Side-chain changes in a nanobody designed against a phosphopantetheine-binding protein

Target sequence: MTADRVRAIWCREFQRDDISVDDDFFALGGQSLVMVRIQGAYIEELGVEVPMDQMFLNPTVASISAYIESQAATTAP

Starting nanobody (VHH) sequence: EVQLVESGGGLVQPGGSLRLSCAASGRTFSLYLVGWFRQAPGKGRELVASIFPGDDDTYYPDSVEGRFTISRDNAKRMVYLQMNSLRAEDTAVYYCAARLPLRGSPTPPYWGQGTQVTVSS

In silico complex, binder last:
């Protein structure tokens, strides 16, 4: 669900299809430009602004997806 | 496993400068993602600089870009934060954190104990 969407974003921005939910963004060769692009994709496609401290601390598809889900739930009436 | 010790904090007037140091122990420090975080009273920790493994690419949020510079000396296992044009809102405890990125295995960050920076006239 969220993790599938996040993985799809990473695969697109890293231009690869071999990313698992436990792969670390920075071990995949993530750099500041890719990080900013992915943050932008989270806003545009998932509606969540993910702070860069959270990307530092939640470096896997699984962990950042959990953060995103927690943020998406906070605004609905 | 790595141990981190921050130093260089203190009291400085607005517009002043400080240089923080983060001394690391452990092997393969050049492979670590390192960041400086700060925490003001009653607030959460905020990333203010990071330096990426490998090519030493850097990231800064807008609040400090142009004023703060992170750098790394892998031979000495040191990471530095040069802070210029300091403002009252920069007052916080500053922490360094380091993570060894690994594929297929999440890794926790290691944290230092922090160093206080106070910007006050």
């Amino acid at each position: 669900m969220t993790a599938d969407r996040v993985r799809a974003i990473w695969c697109r921005e890293f231009q690869r299809d071999d990313i698992s939910v436990d792969d670390d963004f920075f071990a995949l060769g993530g750099q500041s430009l890719v990080m900013v692009r992915i943050q932008g994709a989270y806003i545009e496609e998932l509606g969540v602004e993910v702070p860069m401290d959270q990307m530092f601390l939640n470096p896997t598809v699984a962990s950042i997806s959990a953060y995103i889900e927690s943020q998406a739930a906070t605004t609905a009436p | 496993e790595v141990q981190l010790v921050e130093s260089g904090g203190g009291l400085v007037q607005p517009g002043g400068s400080l240089r923080l140091s983060c001394a690391a122990s452990g092997r393969t420090f050049s492979l670590y993602l390192v960041g400086w975080f700060r925490q003001a009273p009653g607030k959460g920790r905020e990333l203010v600089a990071s330096i990426f493994p490998g090519d030493d690419d850097t990231y800064y949020p807008d609040s400090v870009e142009g004023r703060f510079t992170i750098s790394r000396d892998n031979a000495k296992r040191m990471v530095y934060l040069q802070m210029n044009s300091l403002r009252a809102e920069d007052t916080a405890v500053y922490y360094c954190a380091a993570r060894l990125p690994l594929r297929g295995s999440p890794t926790p960050p290691y944290w230092g104990q922090g160093t206080q920076v106070t910007v006050s006239s």

The site on the phosphopantetheine-binding protein combines a hydrophobic patch (Phe26, Met35, Met52, Phe56, Leu57) with an acidic loop (Asp22 to Asp24) and a polar edge (Gln31, Ser32). The nanobody meets it with all three CDR loops and part of its framework. Both chains are numbered sequentially, without an antibody numbering scheme. All structures and binding effects described here are computed rather than measured. Each candidate is built on and compared with the current lead, initially the starting design, and its changes are kept only if it takes over that role.

(1) The candidate Val34Tyr/Pro101Leu/Arg103Phe alters CDR1 and CDR3. Val34 grazes target Phe56, and Pro101 rests on target Phe26 and Ala27. Arg103 forms a salt bridge with the target's Asp23, lies against its Ala27 and Leu28, and approaches its like-charged Arg16. The result is a large predicted loss. No reliable complex emerges, so contacts cannot show which change is responsible.

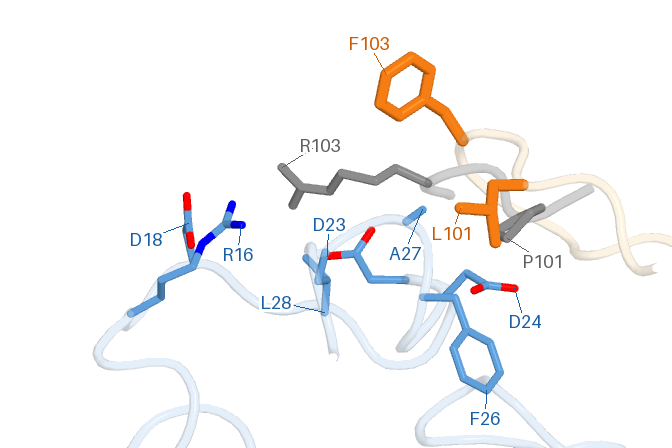
Pro101Leu and Arg103Phe are shown near target Asp23, Phe26, Ala27 and Leu28, with old side chains gray, new ones orange and target residues blue. Throughout, dashed lines are the polar contacts of just the one model drawn; the text counts only contacts that most of the models share.

(2) Leu33Phe/Phe52Thr replaces a CDR1 leucine touching target Phe26 and Phe56, and a CDR2 ring covering target Phe26, Gly30 to Ser32, and Met35. The pair is predicted to be damaging. The binder's placement becomes uncertain; crowding at position 33 and lost aromatic surface at 52 are both plausible causes.

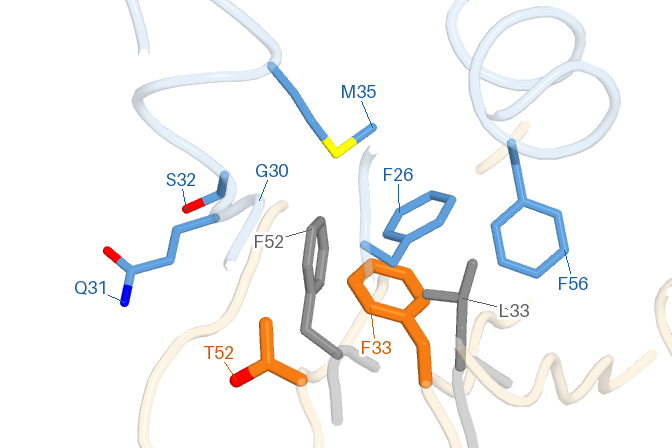
Leu33Phe and Phe52Thr appear with target Phe26, Gln31, Met35 and Phe56.

(3) In CDR3, Leu102Ser exchanges a leucine that only brushes target Asp24 and Ala27 for a small polar residue. It is predicted to be tolerated, and the current lead stands. Serine stays equally peripheral, suggesting that this side chain contributes little, although binder Arg103 draws away from target Arg16 and Ala27.

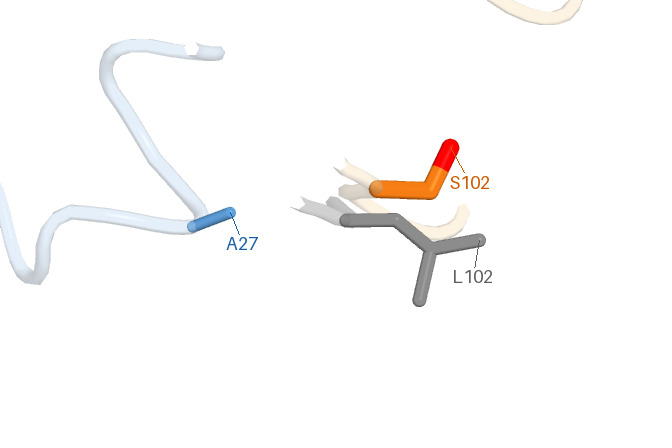
Leu102Ser is shown beside target Ala27.

(4) Arg99Gln/Pro101His/Gly104Lys also falls in CDR3. Arg99 pairs with the target's Asp24 and leans on its Phe56 and Pro59, Pro101 meets target Phe26 and Ala27, and the Gly104 backbone hydrogen-bonds to target Asp23. Together these changes are expected to hurt. Without a dependable model, removal of the salt bridge and a reshaped loop remain conjectures.

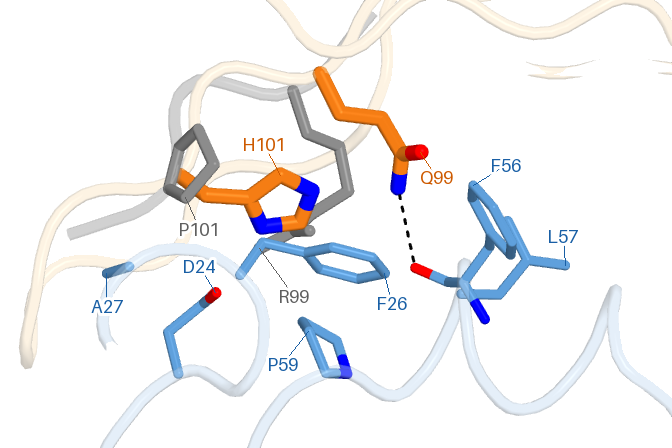
Arg99Gln and Pro101His are drawn with target Asp24, Phe26, Phe56 and Pro59.

(5) Phe52Tyr/Arg103Leu adds a hydroxyl to the ring over target Phe26 and removes the charge paired with target Asp23. Predicted binding is essentially unchanged, and neither change is kept. Tyr52 hydrogen-bonds to the target's Gln31 backbone but leaves its Ser32 and Met35, while Leu103 lies against its Asp23, Ala27 and Leu28. CDR3 also gains backbone bonds to the acidic loop, so gains and losses may cancel.

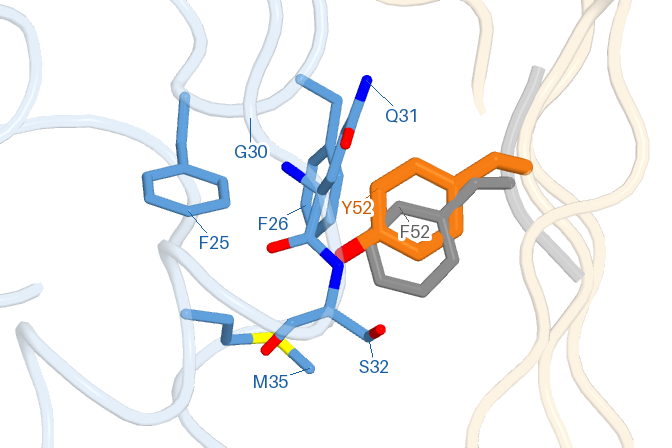
Phe52Tyr is shown among target Phe26, Gly30, Gln31, Ser32 and Met35.

(6) Leu33Asp puts a carboxylate in place of the leucine contacting target Phe26 and Phe56. A predicted loss follows. The complex cannot be modelled confidently, but the likely cost is stripping water from a charge beside aromatic rings that offer it no partner.

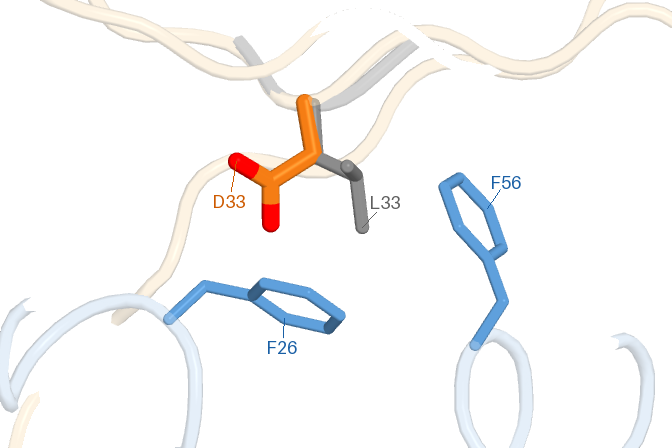
Leu33Asp appears beside target Phe26 and Phe56.

(7) Asp55Val replaces a CDR2 acid in marginal contact with target Gln31. The change is predicted to be neutral and is not retained. Valine finds no lasting partner, consistent with a position outside the interface, and a new backbone bond between binder Gly104 and target Asp22 brings no evident benefit.

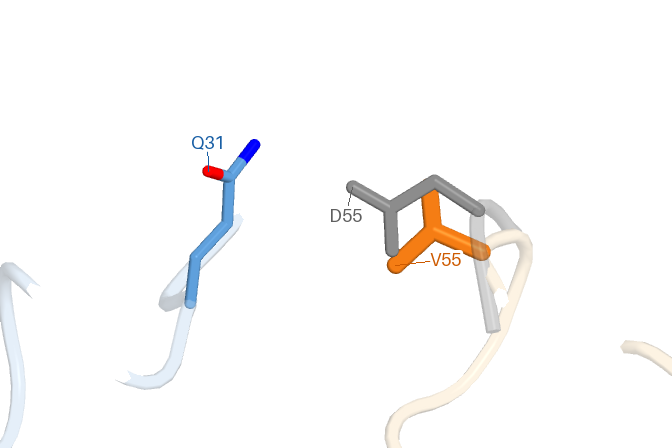
Asp55Val is shown near target Gln31.

(8) Thr58Tyr/Arg103Met changes a CDR2 threonine that skims target Ser32, and the arginine that pairs with target Asp23 close to target Arg16. This gives a predicted gain, and the candidate becomes the current lead. Tyr58 remains peripheral, whereas Met103 settles against target Asp23, Ala27 and Leu28. Binder Leu47, Asp57 and Pro109 add packing against target Phe56, Ser32 and Leu57, respectively. Methionine may preserve packing while relieving charge repulsion, but neither change is tested alone, and leucine makes similar contacts in candidate 5 without a gain.

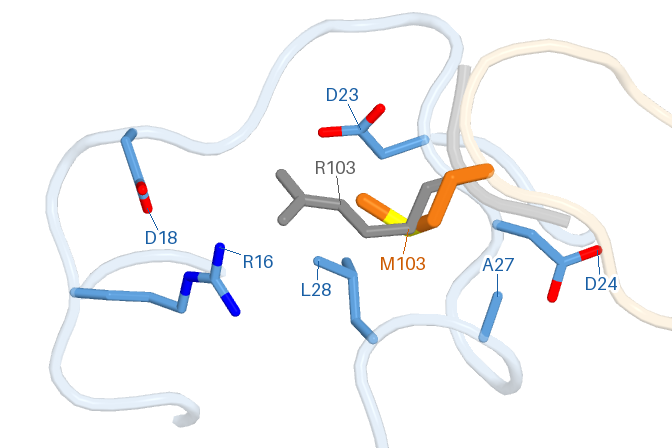
Arg103Met is drawn with target Arg16, Asp23, Ala27 and Leu28.

(9) Leu33Asp/Asp57Ser replaces the leucine on target Phe26 and Phe56, along with a CDR2 aspartate that touches target Gln31 and hydrogen-bonds to the backbone and side chain of target Ser32. The combination is predicted to be severely damaging, and no trustworthy complex results. Because the loss is larger than for Leu33Asp alone on the earlier lead, weakening those hydrogen bonds probably adds a cost.

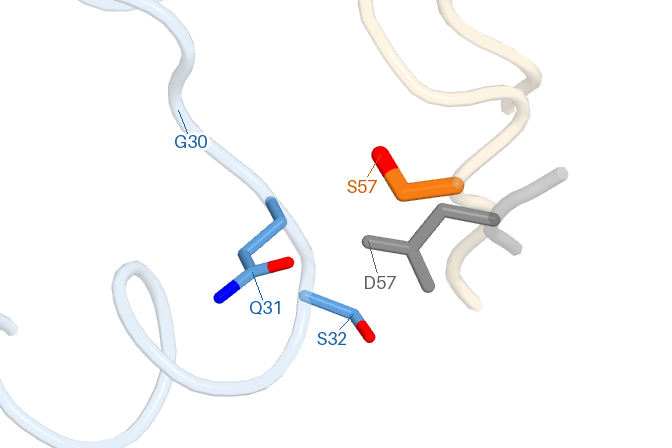
Asp57Ser appears with target Gly30, Gln31 and Ser32.

(10) Ser105Ala removes the hydroxyl from a CDR3 residue that scarcely reaches target Asp22. It is expected neither to help nor to hurt, so the current lead stays. Ala105 bonds to that aspartate backbone to backbone, an interaction that needs no particular side chain.

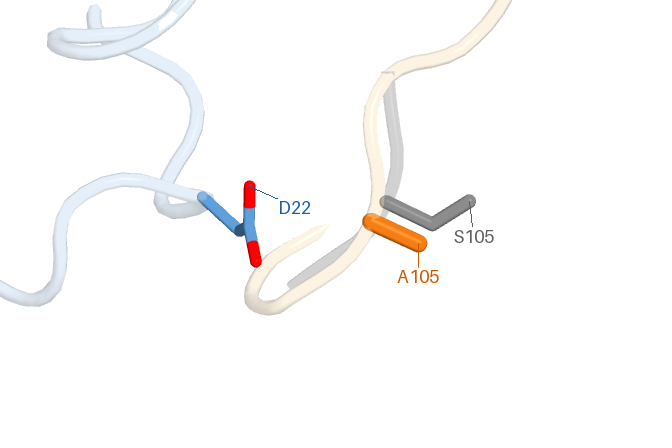
Ser105Ala is shown beside target Asp22.

(11) Leu102Arg introduces a positive charge where leucine lightly touches target Asp24 and Ala27. The change is predicted to be tolerated, without displacing the current lead. Arginine forms no salt bridge and, like serine earlier, appears to remain at the rim.

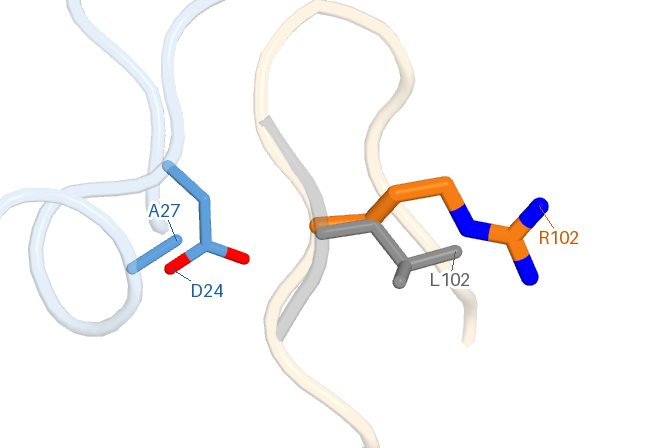
Leu102Arg is shown near target Asp24 and Ala27.

(12) Leu33Ile/Arg99Ser shifts the branch point of the side chain on target Phe26 and Phe56, and shortens the residue that pairs with target Asp24 and touches target Phe56 and Pro59. The predicted loss is large, with no reliable binding geometry. Losing arginine's charge and reach is a plausible cause, though isoleucine may also fit poorly.

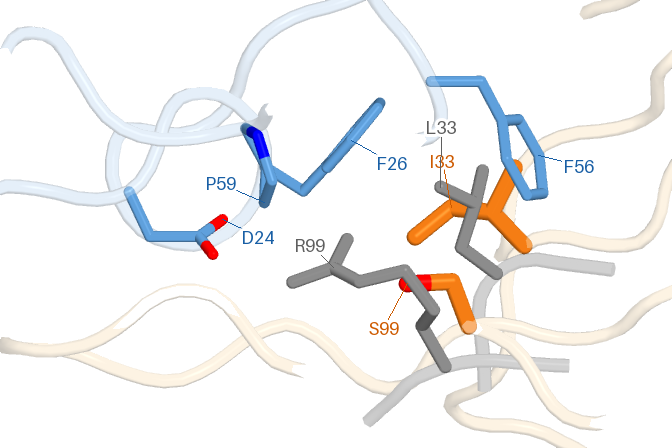
Leu33Ile and Arg99Ser are drawn with target Asp24, Phe26, Phe56 and Pro59.

(13) Asp57Leu/Ser105Arg replaces the hydrogen-bond partner of target Ser32 and the serine bordering target Asp22. The pair is expected to hurt. Leu57 holds no steady contact, while Arg105 makes a backbone bond to target Asp22. Binder Pro101 gains target Asp24, but binder Tyr59 and Pro109 lose target Met35 and Leu57, respectively. The missing bonds to target Ser32 seem the likeliest explanation, since a leucine side chain cannot form them.

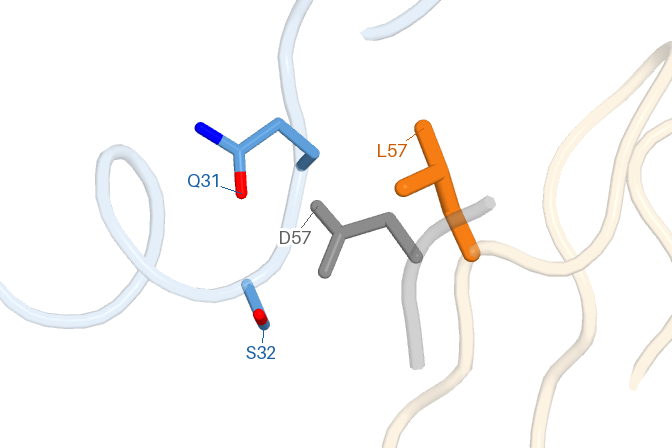
Asp57Leu appears beside target Gln31 and Ser32.

(14) Pro106Gln substitutes a flexible amide side chain for a CDR3 proline that just reaches target Thr60. The change is predicted to be advantageous and is carried into the current lead. Gln106 rests against target Pro59 and hydrogen-bonds to target Ser63. The gain belongs to this single change, probably because glutamine reaches a polar partner unavailable to proline.

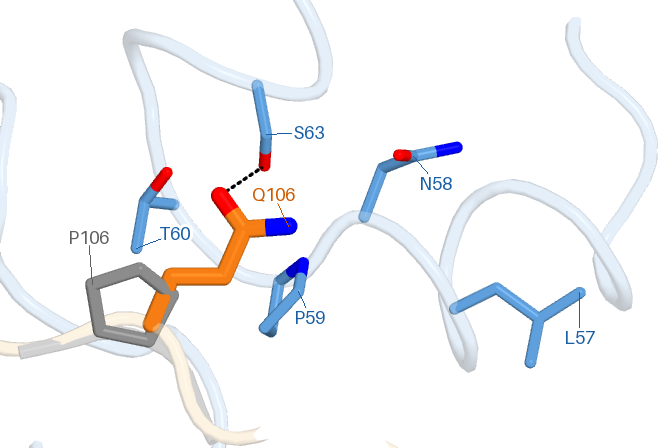
Pro106Gln is shown with target Pro59, Thr60 and Ser63.

(15) Tyr59Phe removes the hydroxyl from a CDR2 ring lying on target Met35 and Met52. Predicted binding holds level, and tyrosine is retained. Phenylalanine touches both methionines too, suggesting that the ring supplies the useful contact.

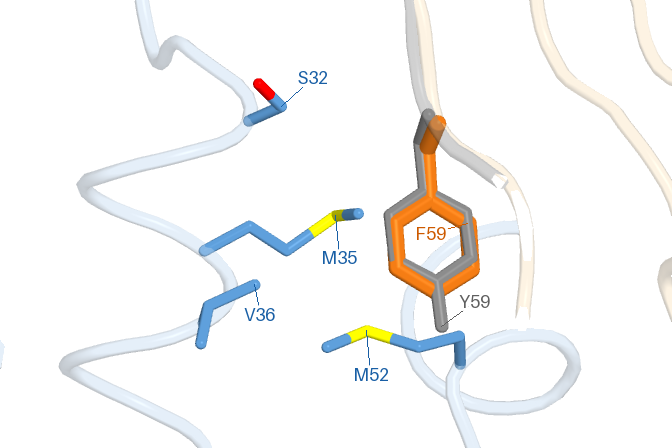
Tyr59Phe is drawn with target Ser32, Met35, Val36 and Met52.

(16) Leu33Glu/Tyr59Pro changes the leucine on target Phe26 and Phe56 and the tyrosine on target Met35 and Met52. This candidate is expected to hurt greatly. Glu33 sits against both phenylalanines, and Pro59 meets target Ser32, Val36 and Met52. Binder Tyr58 moves onto the hydrophobic patch, while binder Asp57 loses its hydrogen bonds to target Ser32. A buried charge and a distorted CDR2 could both contribute.

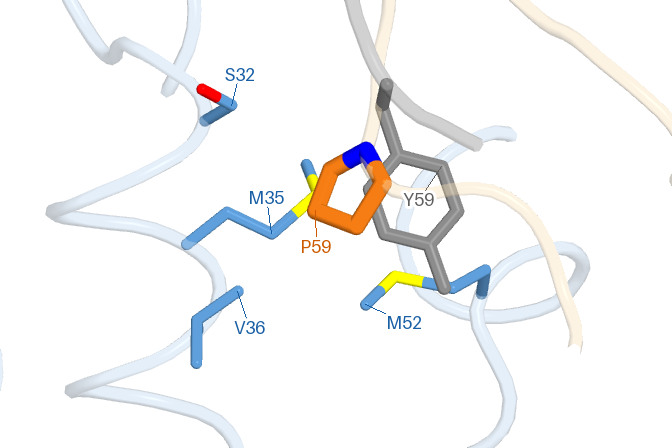
Tyr59Pro appears among target Ser32, Met35, Val36 and Met52.

(17) Gly35Leu/Leu102Arg/Ser105Arg spans CDR1 and CDR3. Gly35 hardly reaches target Phe56, Leu102 brushes target Asp24 and Ala27, and Ser105 by now shares a backbone bond with target Asp22. A predicted gain makes this the current lead. Leu35 presses against target Phe56, which binder Phe52 and Tyr59 now also contact. Binder Phe37 shifts from that ring to target Leu57, and some packing on the target methionines is lost. Arg102 stays peripheral, and Arg105 keeps the backbone bond. Since Leu102Arg alone is neutral, filling the space beside target Phe56 is an attractive explanation, but added positive charge near the acidic loop may contribute.

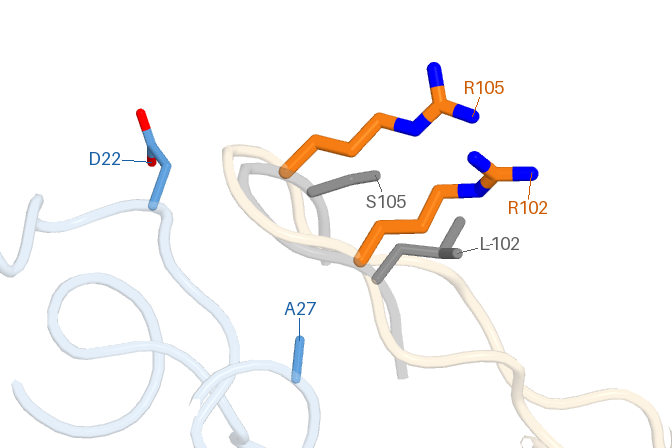
Leu102Arg and Ser105Arg are shown near target Asp22 and Ala27.

(18) Thr28Asn/Asp56Gly/Leu100Ala changes a residue in each CDR. Asp56 grazes target Gln31, while Thr28 and Leu100 have no persistent target contact. The set is predicted to be damaging. None of the new residues engages the target, and binder Asp57 loses its packing against target Ser32. These contacts explain little; an indirect effect on loop shape is possible.

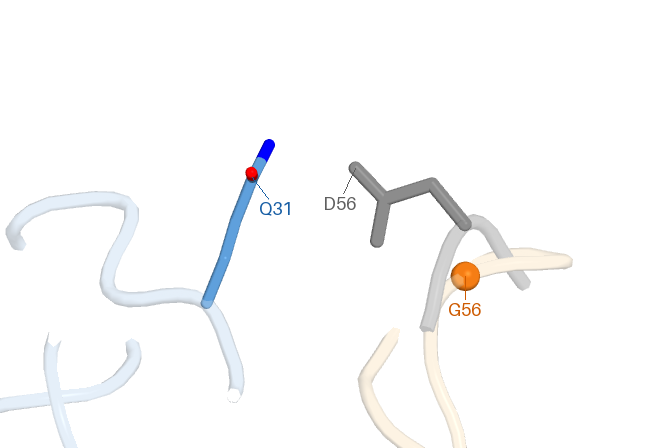
Asp56Gly is shown near target Gln31.

The best design overall is candidate 17, which carries Gly35Leu/Thr58Tyr/Leu102Arg/Arg103Met/Ser105Arg/Pro106Gln. It shows a large predicted gain over the starting design, and its interface is modelled with confidence.

Final nanobody sequence: EVQLVESGGGLVQPGGSLRLSCAASGRTFSLYLVLWFRQAPGKGRELVASIFPGDDDYYYPDSVEGRFTISRDNAKRMVYLQMNSLRAEDTAVYYCAARLPRMGRQTPPYWGQGTQVTVSS

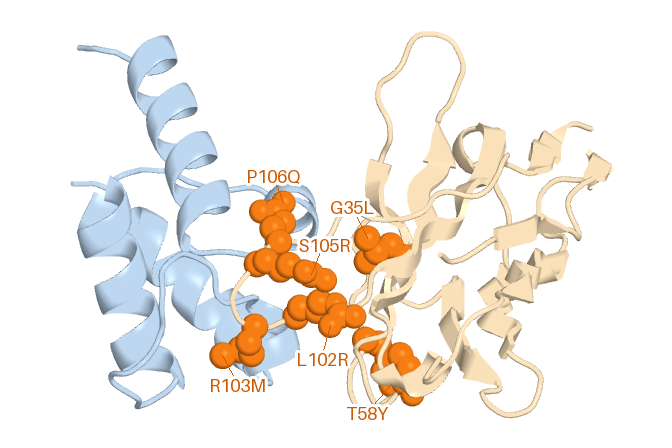
The final complex is shown with the target pale blue, the binder pale orange and the side chains that differ from the start as orange spheres.

The predictions favor a binder that covers target Phe26 and Phe56 with nonpolar side chains: leucines at 33 and 35, aromatic rings at 52 and 59, and proline at 101, flanked by framework Phe37 and Leu47. Around this core they favor specific polar partners, with binder Asp57 bonding to target Ser32, binder Arg99 pairing with target Asp24, and binder Gln106 reaching target Ser63. Along the acidic loop, the preferred design uses methionine at 103 for packing and the backbone of positions 104 and 105 for hydrogen bonds. Support is most direct for binder Leu33 and Gln106, whereas most other preferences rest on combined changes or modelled contacts.

Binder positions 55, 102 and 105 appear permissive. The predictions argue against an acid at 33 and, less directly, against proline at 59, a small residue at 52, or giving up Asp57, Arg99 or Pro101. They also counsel care in changing several loop residues at once, even those that hardly meet the target.